User: Which surface does this nanobody cover on its target, a zinc finger CHC2-type domain-containing protein from Alphaproteobacteria?

Target: MTIEALPFRHIQFVAVNAACLSSFSALLASWLPDGHRWGQEWVARNPTRADRHPGSFKINMKTGYWADFATSDRGGDPVSLYAYLNGVSQVQAARDLVETWGMI

Starting nanobody: QVQLQESGGGLVQAGGSLRLSCAASGFTYSNGAMGWYRQAPGKEREFVAWILSRGNTYYADSVKGRFTISRDNAKNTVYLQMNSLKPEDTAVYYCARLDLEGGELYTYWGQGTQVTVSS

Here is the predicted structure of the unmutated complex.
């Protein structure tokens, strides 16, 4: 019998999101390096599309809420943002984030 | 019993290339995140490169553009292609593998392989 991975239920979304929020500005600088801080938000072009409207993609660094005001795409936390930017499920996004922490 | 076996180290002139390999065996979880760290004499072990189970890669700033990490999941092997080598790349290179058992993270380390870059 081969066990390839533990069920995701051992990786708690609440814990992963809290860890991301504790250093979220640094993560956003890495994920969206062409963006900039404007107040409590990270403002960037949306890299998932041909974004020609500066400032349409905004991420609140304290709450994790994000939205693309040109497309109405939105989410409520860093895991959903990572999932959106990378085109993966939220389960896979949480796994990716946990695996990057093992790096450090 | 789990094992990580590095190979491919050696002596090379500055500007040259080496390819390191790390073969993983005995792990029940396939495709765990893997990577490379290095330790020069008198210095702390430092991060070099990391590859996720999904294939995303990460590099230390000092090696970006010169080193490439890759993996062959069928062989449970990770590779580090090191180009444009410099004397400051001289170190023992350690393979590391992340494993997730029972909801806990474990890092496993290889024995290391020496890389020496002469000027």

Expert: It covers the end of a helix and the following tail, from target Asp96 to Met103, plus nearby Tyr82, Val88 and Gln92. The patch mixes acidic and nonpolar side chains. Numbering runs sequentially along each chain, with no antibody scheme. All structures and binding outcomes here are computed, not measured.

User: In the first trial, binder Ser53 in CDR2 hydrogen-bonds to target Glu99 through both backbone and side chain. Should S53A be avoided?

Expert: Yes, predicted binding drops. No reliable pose emerges, but alanine lacks the hydroxyl, which probably helps hold Glu99.

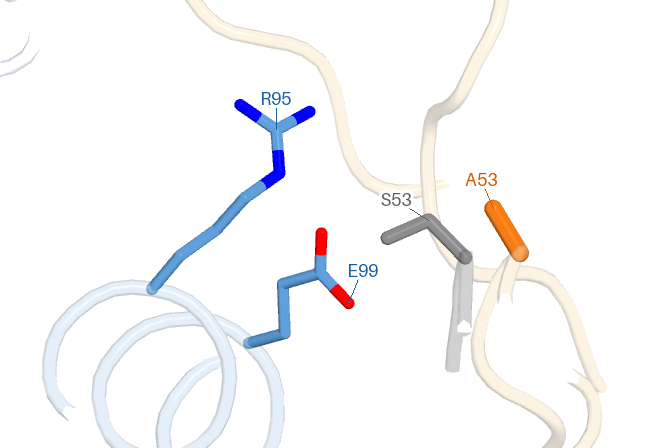
S53A overlaid on the earlier pose, with the old side chain gray, the new one orange, and target Arg95 and Glu99 blue. Only one of the repeated predictions is pictured each time, with dashes for its possible hydrogen bonds; the text follows the consensus of the predictions, so the two can differ.

User: Does S53H, replacing the same partner of target Glu99, compromise recognition?

Expert: Yes, predicted recognition suffers, and the binder's placement is uncertain. Histidine can hydrogen-bond, but its ring likely cannot reproduce the geometry of serine's short hydroxyl.

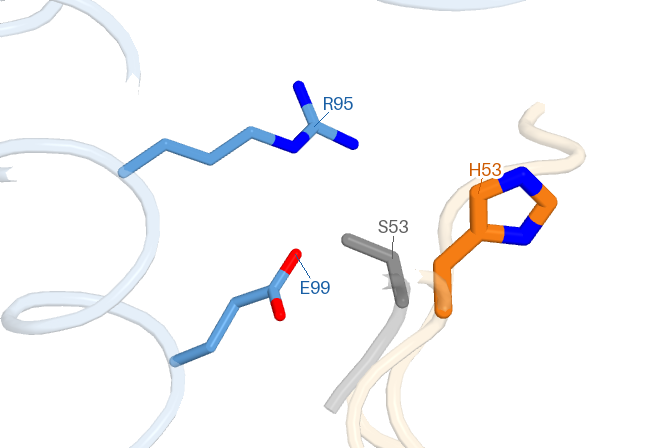
S53H overlaid on the earlier pose, beside target Arg95 and Glu99.

User: In CDR3, Leu98 rests against target Glu99 and Gly102, while binder Leu100 grazes target Ile11. How does L98R+L100V stack up against the incumbent, the best design so far?

Expert: Behind it in predicted binding, with no dependable pose. Arginine may be awkward to bury, though either replacement could be responsible.

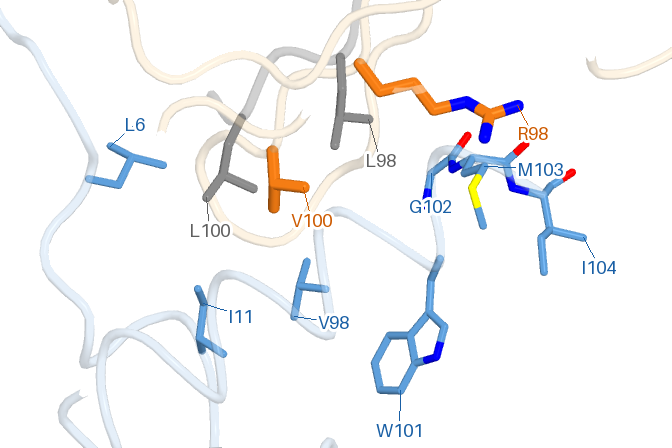
L98R+L100V overlaid on the earlier pose, near target Ile11, Val98 and Gly102.

User: Besides that Leu98 contact, CDR3 meets target Val98 through Leu105. Could you tell me whether L98F+L105T makes a weaker binder?

Expert: Yes, it is predicted to be weaker. Its contacts are unresolved. Phenylalanine may crowd the site, or threonine may offer too little nonpolar surface.

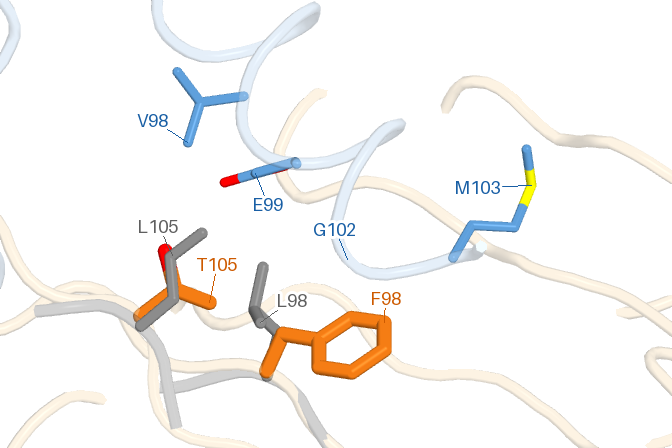
L98F+L105T overlaid on the earlier pose, with target Val98, Glu99 and Gly102.

User: Tyr58 in CDR2 lies against target Thr100 and Met103. Is binding preserved with Y58N?

Expert: No, predicted binding is reduced. There is no trustworthy pose, but small, polar asparagine presumably cannot cover what the ring does.

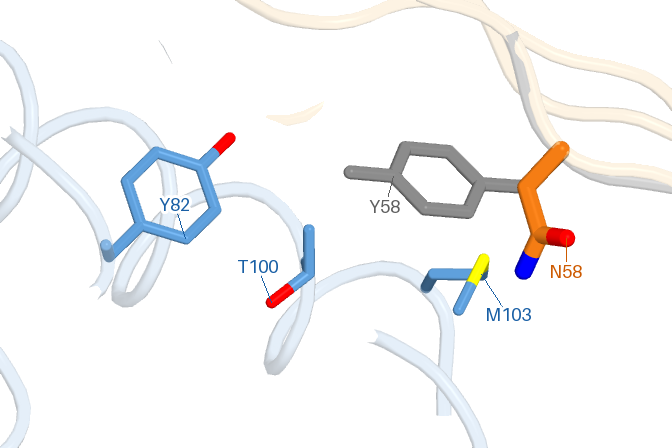
Y58N overlaid on the earlier pose, with target Tyr82, Thr100 and Met103.

User: Ser30 in CDR1 has no consistent target contact, and Leu52 in CDR2 touches target Asp96, Glu99 and Thr100. Explain what S30A+L52I does.

Expert: It enhances predicted binding and becomes the incumbent. The pose shifts, Ile52 retains target Asp96 and Glu99, and Ala30 still has no regular partner. Isoleucine's branching may suit the helix surface, but neither replacement can be credited alone.

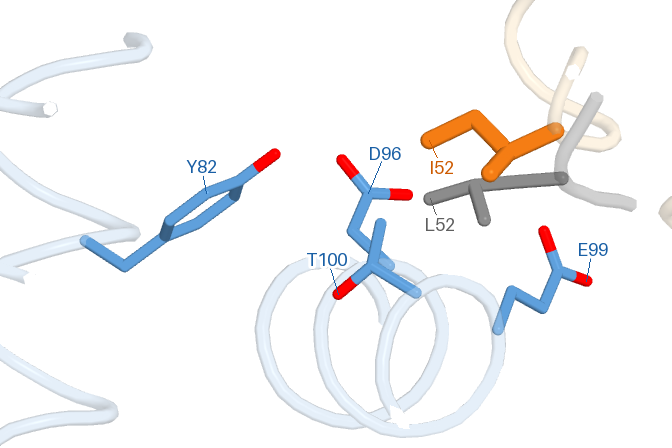
L52I among target Tyr82, Asp96, Glu99 and Thr100.

User: Binder Leu100 now just brushes target Glu99. Should L100W be avoided?

Expert: No, it boosts predicted binding and is carried forward. Trp100 reaches target Leu6 and Val98, so its large ring probably buries nonpolar surface that leucine misses.

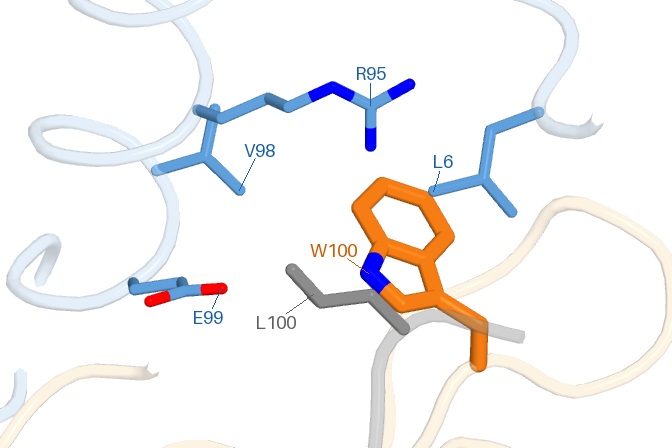
L100W with target Leu6, Arg95, Val98 and Glu99.

User: Ala33 in CDR1 sits against target Glu99. Does A33N compromise recognition?

Expert: Yes, severely, according to the prediction. No convincing pose appears. A longer side chain may crowd Glu99 where CDR2 holds it.

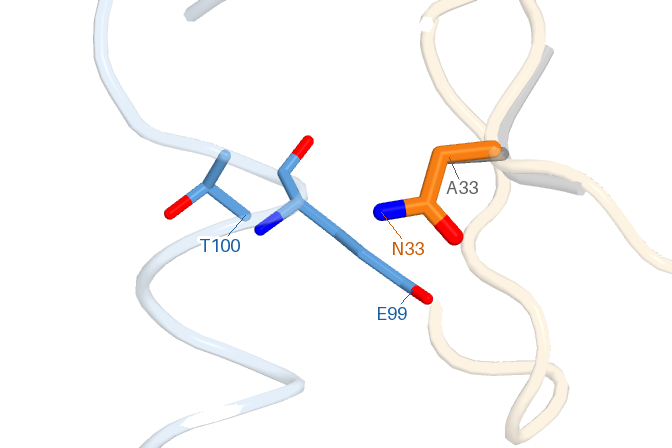
A33N overlaid on the earlier pose, beside target Glu99 and Thr100.

User: Binder Ile52 contacts target Asp96 and Glu99. How does I52F compare with the incumbent?

Expert: Far behind in predicted binding, and without a settled pose. A space that accepts leucine or isoleucine may be too tight for a rigid aromatic ring.

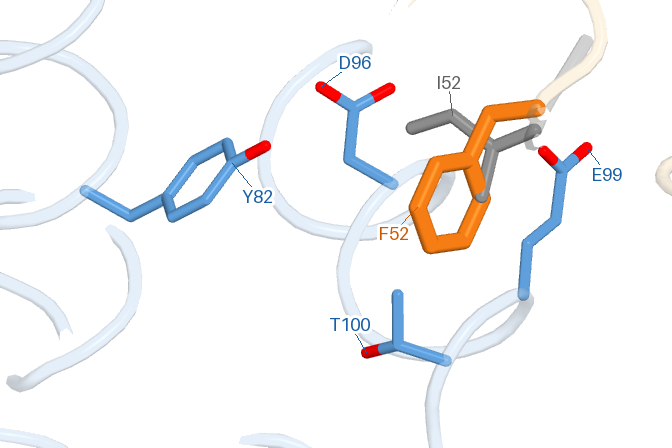
I52F overlaid on the earlier pose, with target Tyr82, Asp96 and Glu99.

User: Binder Ala33 and Ile52 both touch target Glu99. I wonder whether A33H+I52L weakens binding.

Expert: Yes, predicted binding is much weaker, with no clear placement. Crowding by histidine would fit the asparagine result, but the return to leucine may also contribute.

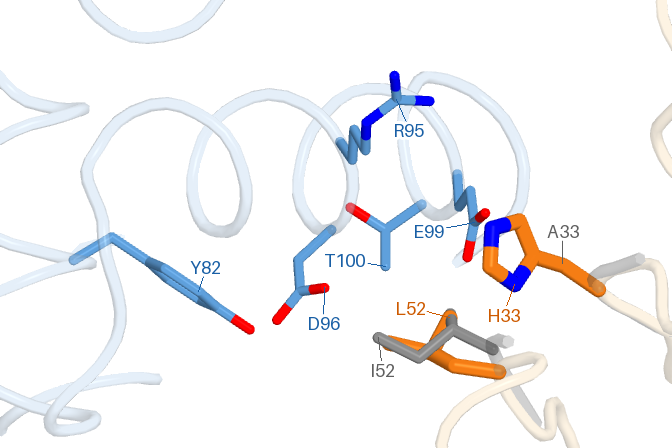
A33H+I52L overlaid on the earlier pose, near target Asp96, Glu99 and Thr100.

User: Tyr29 in CDR1 only skims target Arg95 and Glu99. Is binding preserved with Y29L?

Expert: No, predicted binding falls sharply. Binder Leu29 and Trp100 both gain contact with target Phe8, so the contacts do not explain the loss.

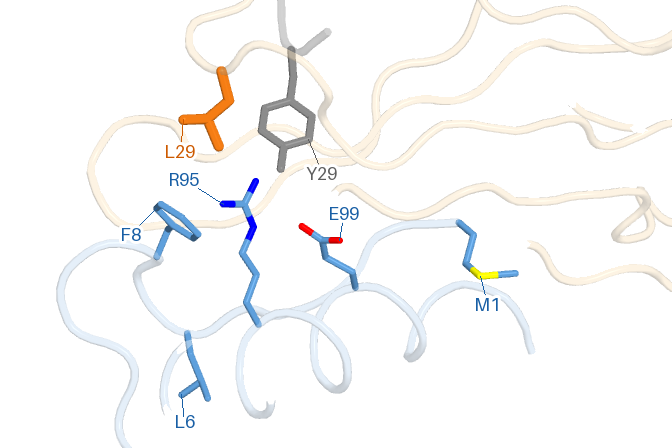
Y29L with target Phe8, Arg95 and Glu99.

User: Binder Ala30 has no stable partner on the target. What does A30F do to binding?

Expert: It greatly impairs predicted binding. Phe30 finds no partner either, but the pose moves. Binder Phe47, Trp50 and Tyr58 lose target Ile104, while Phe47 and Tyr58 pick up target Met103. The added bulk may act indirectly by reshaping CDR1.

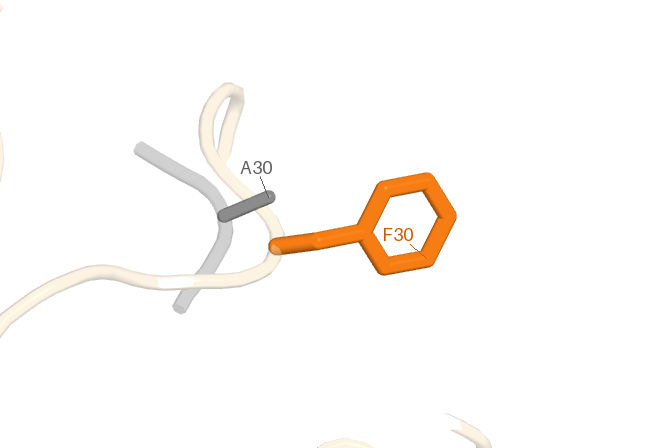
A30F, with no target residue near enough to draw.

User: Back at binder Tyr29, with its light touch on target Arg95 and Glu99, should Y29M be avoided?

Expert: Yes, predicted binding drops. Met29 grazes target Glu99, while binder Trp50 loses target Ile104 and binder Leu98 loses target Met103. Taken with leucine, this suggests that tyrosine supports the loop's shape.

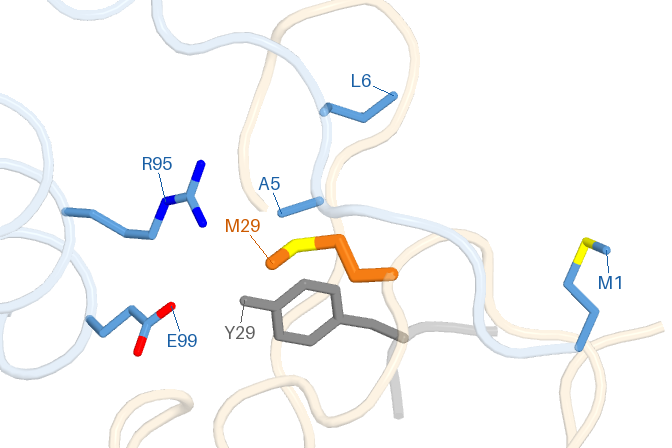
Y29M with target Leu6, Arg95 and Glu99.

User: Arg54 in CDR2 forms a salt bridge with target Asp96 and lies along Val88 and Gln92. Does R54H compromise recognition?

Expert: Yes, predicted recognition suffers heavily, and the pose is undetermined. Histidine is shorter and mostly uncharged, so it probably cannot maintain the salt bridge.

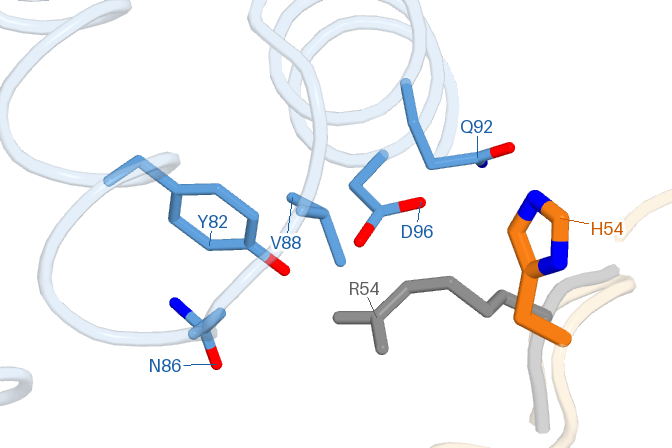
R54H overlaid on the earlier pose, with target Val88, Gln92 and Asp96.

User: Binder Tyr58 now rests on target Thr100 and Ile104. How does Y58N stack up against this incumbent?

Expert: Far behind on predicted binding, again with no reliable pose. The ring seems to matter whether it faces target Met103 or Ile104.

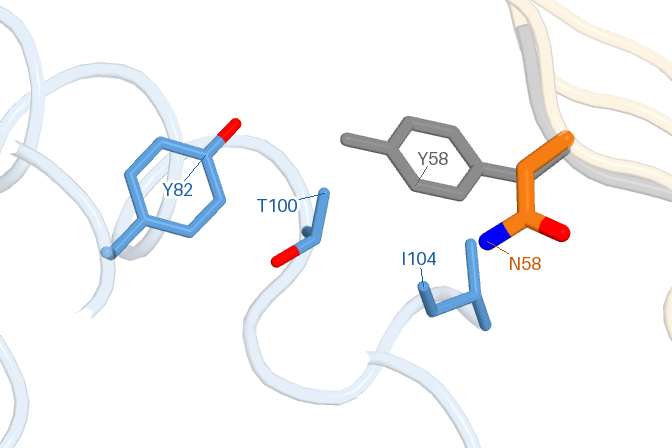
Y58N overlaid on the earlier pose, with target Tyr82, Thr100 and Ile104.

User: Binder Ala33 still sits against target Glu99. Can you tell me if A33G makes a weaker binder?

Expert: It is predicted to be stronger, in fact, and becomes the incumbent. Gly33 hardly touches Glu99. Binder Trp50 gains target Thr100, and binder Tyr58 gains target Leu27 and Ser30, although binder Arg54 loses target Val88. Removing the methyl may let neighboring residues settle closer, consistent with the losses from larger side chains here.

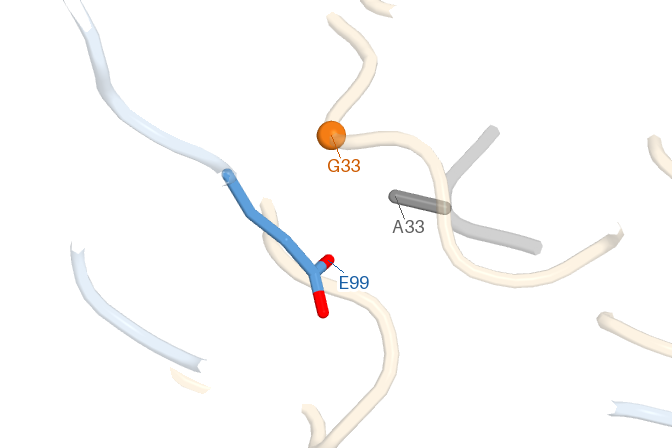
A33G beside target Glu99.

User: Binder Tyr58 now touches target Leu27, Ser30, Trp31, Thr100 and Ile104, and hydrogen-bonds to Trp31. Is binding preserved with Y58L?

Expert: No, predicted binding is greatly reduced. Leu58 keeps only target Thr100 and Ile104, the pose shifts, and binder Trp50 loses Ile104. Nonpolar character alone seems insufficient without tyrosine's reach and hydroxyl.

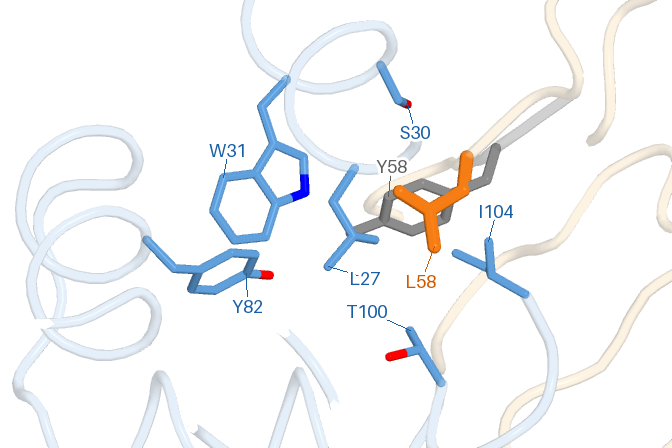
Y58L with target Leu27, Ser30, Trp31, Thr100 and Ile104.

User: Gly32 in CDR1 brushes target Glu99, and binder Tyr58 has those same partners. Explain what G32Y+Y58I does.

Expert: It strongly impairs predicted binding and leaves no credible pose. Losing Tyr58 is a plausible cause given its other replacements, but the bulk added at binder position 32 is not tested separately.

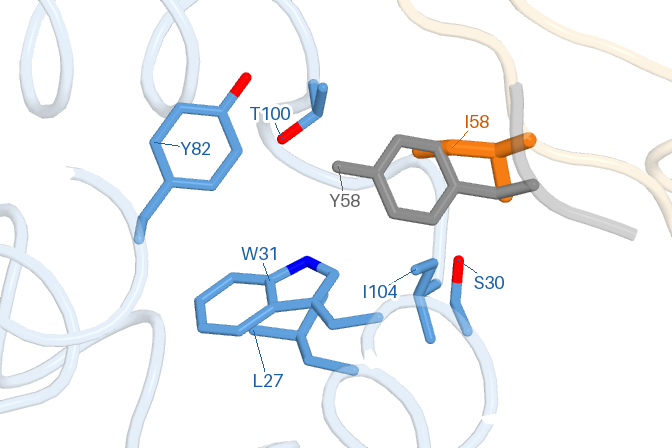
Y58I overlaid on the earlier pose, with target Leu27, Trp31 and Ile104.

User: Which design is best overall?

Expert: The one carrying S30A+A33G+L52I+L100W. Its predicted binding is far better than the starting design's, and its modelled interface is moderately confident.

Final nanobody: QVQLQESGGGLVQAGGSLRLSCAASGFTYANGGMGWYRQAPGKEREFVAWIISRGNTYYADSVKGRFTISRDNAKNTVYLQMNSLKPEDTAVYYCARLDWEGGELYTYWGQGTQVTVSS

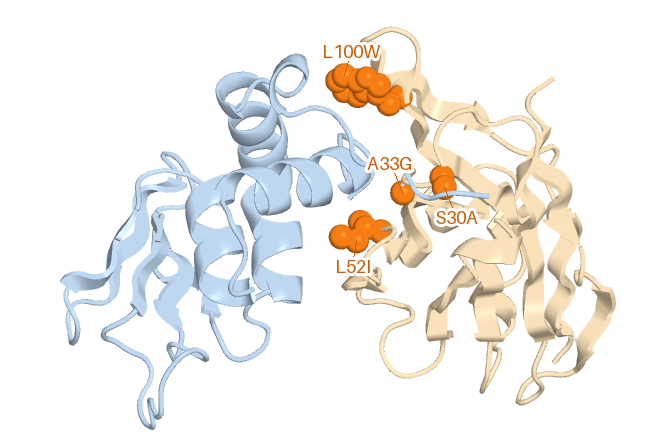
The whole final complex, with the target pale blue, the binder pale orange and side chains that differ from the start as orange spheres.

User: What does this target want from a binder?

Expert: The predictions favor a CDR2 matched to the acidic helix: Ser53's small hydroxyl for target Glu99, Arg54's long, positive side chain for target Asp96, and aliphatic Ile52 against both. They favor tyrosine at binder position 58, spanning target Leu27, Trp31, Thr100 and Ile104, a large tryptophan at binder position 100 for target Leu6 and Val98, and glycine at binder position 33.

In the model, the target's tail, including Met103 and Ile104, is held by binder Tyr37, Phe47, Trp50, Leu98 and Leu105, among others, though none of these five is tested alone.

The predictions disfavor bulk at binder positions 30 and 33, phenylalanine at 52, and giving up Ser53, Arg54 or Tyr58. They also favor keeping binder Tyr29, even though it scarcely touches the target.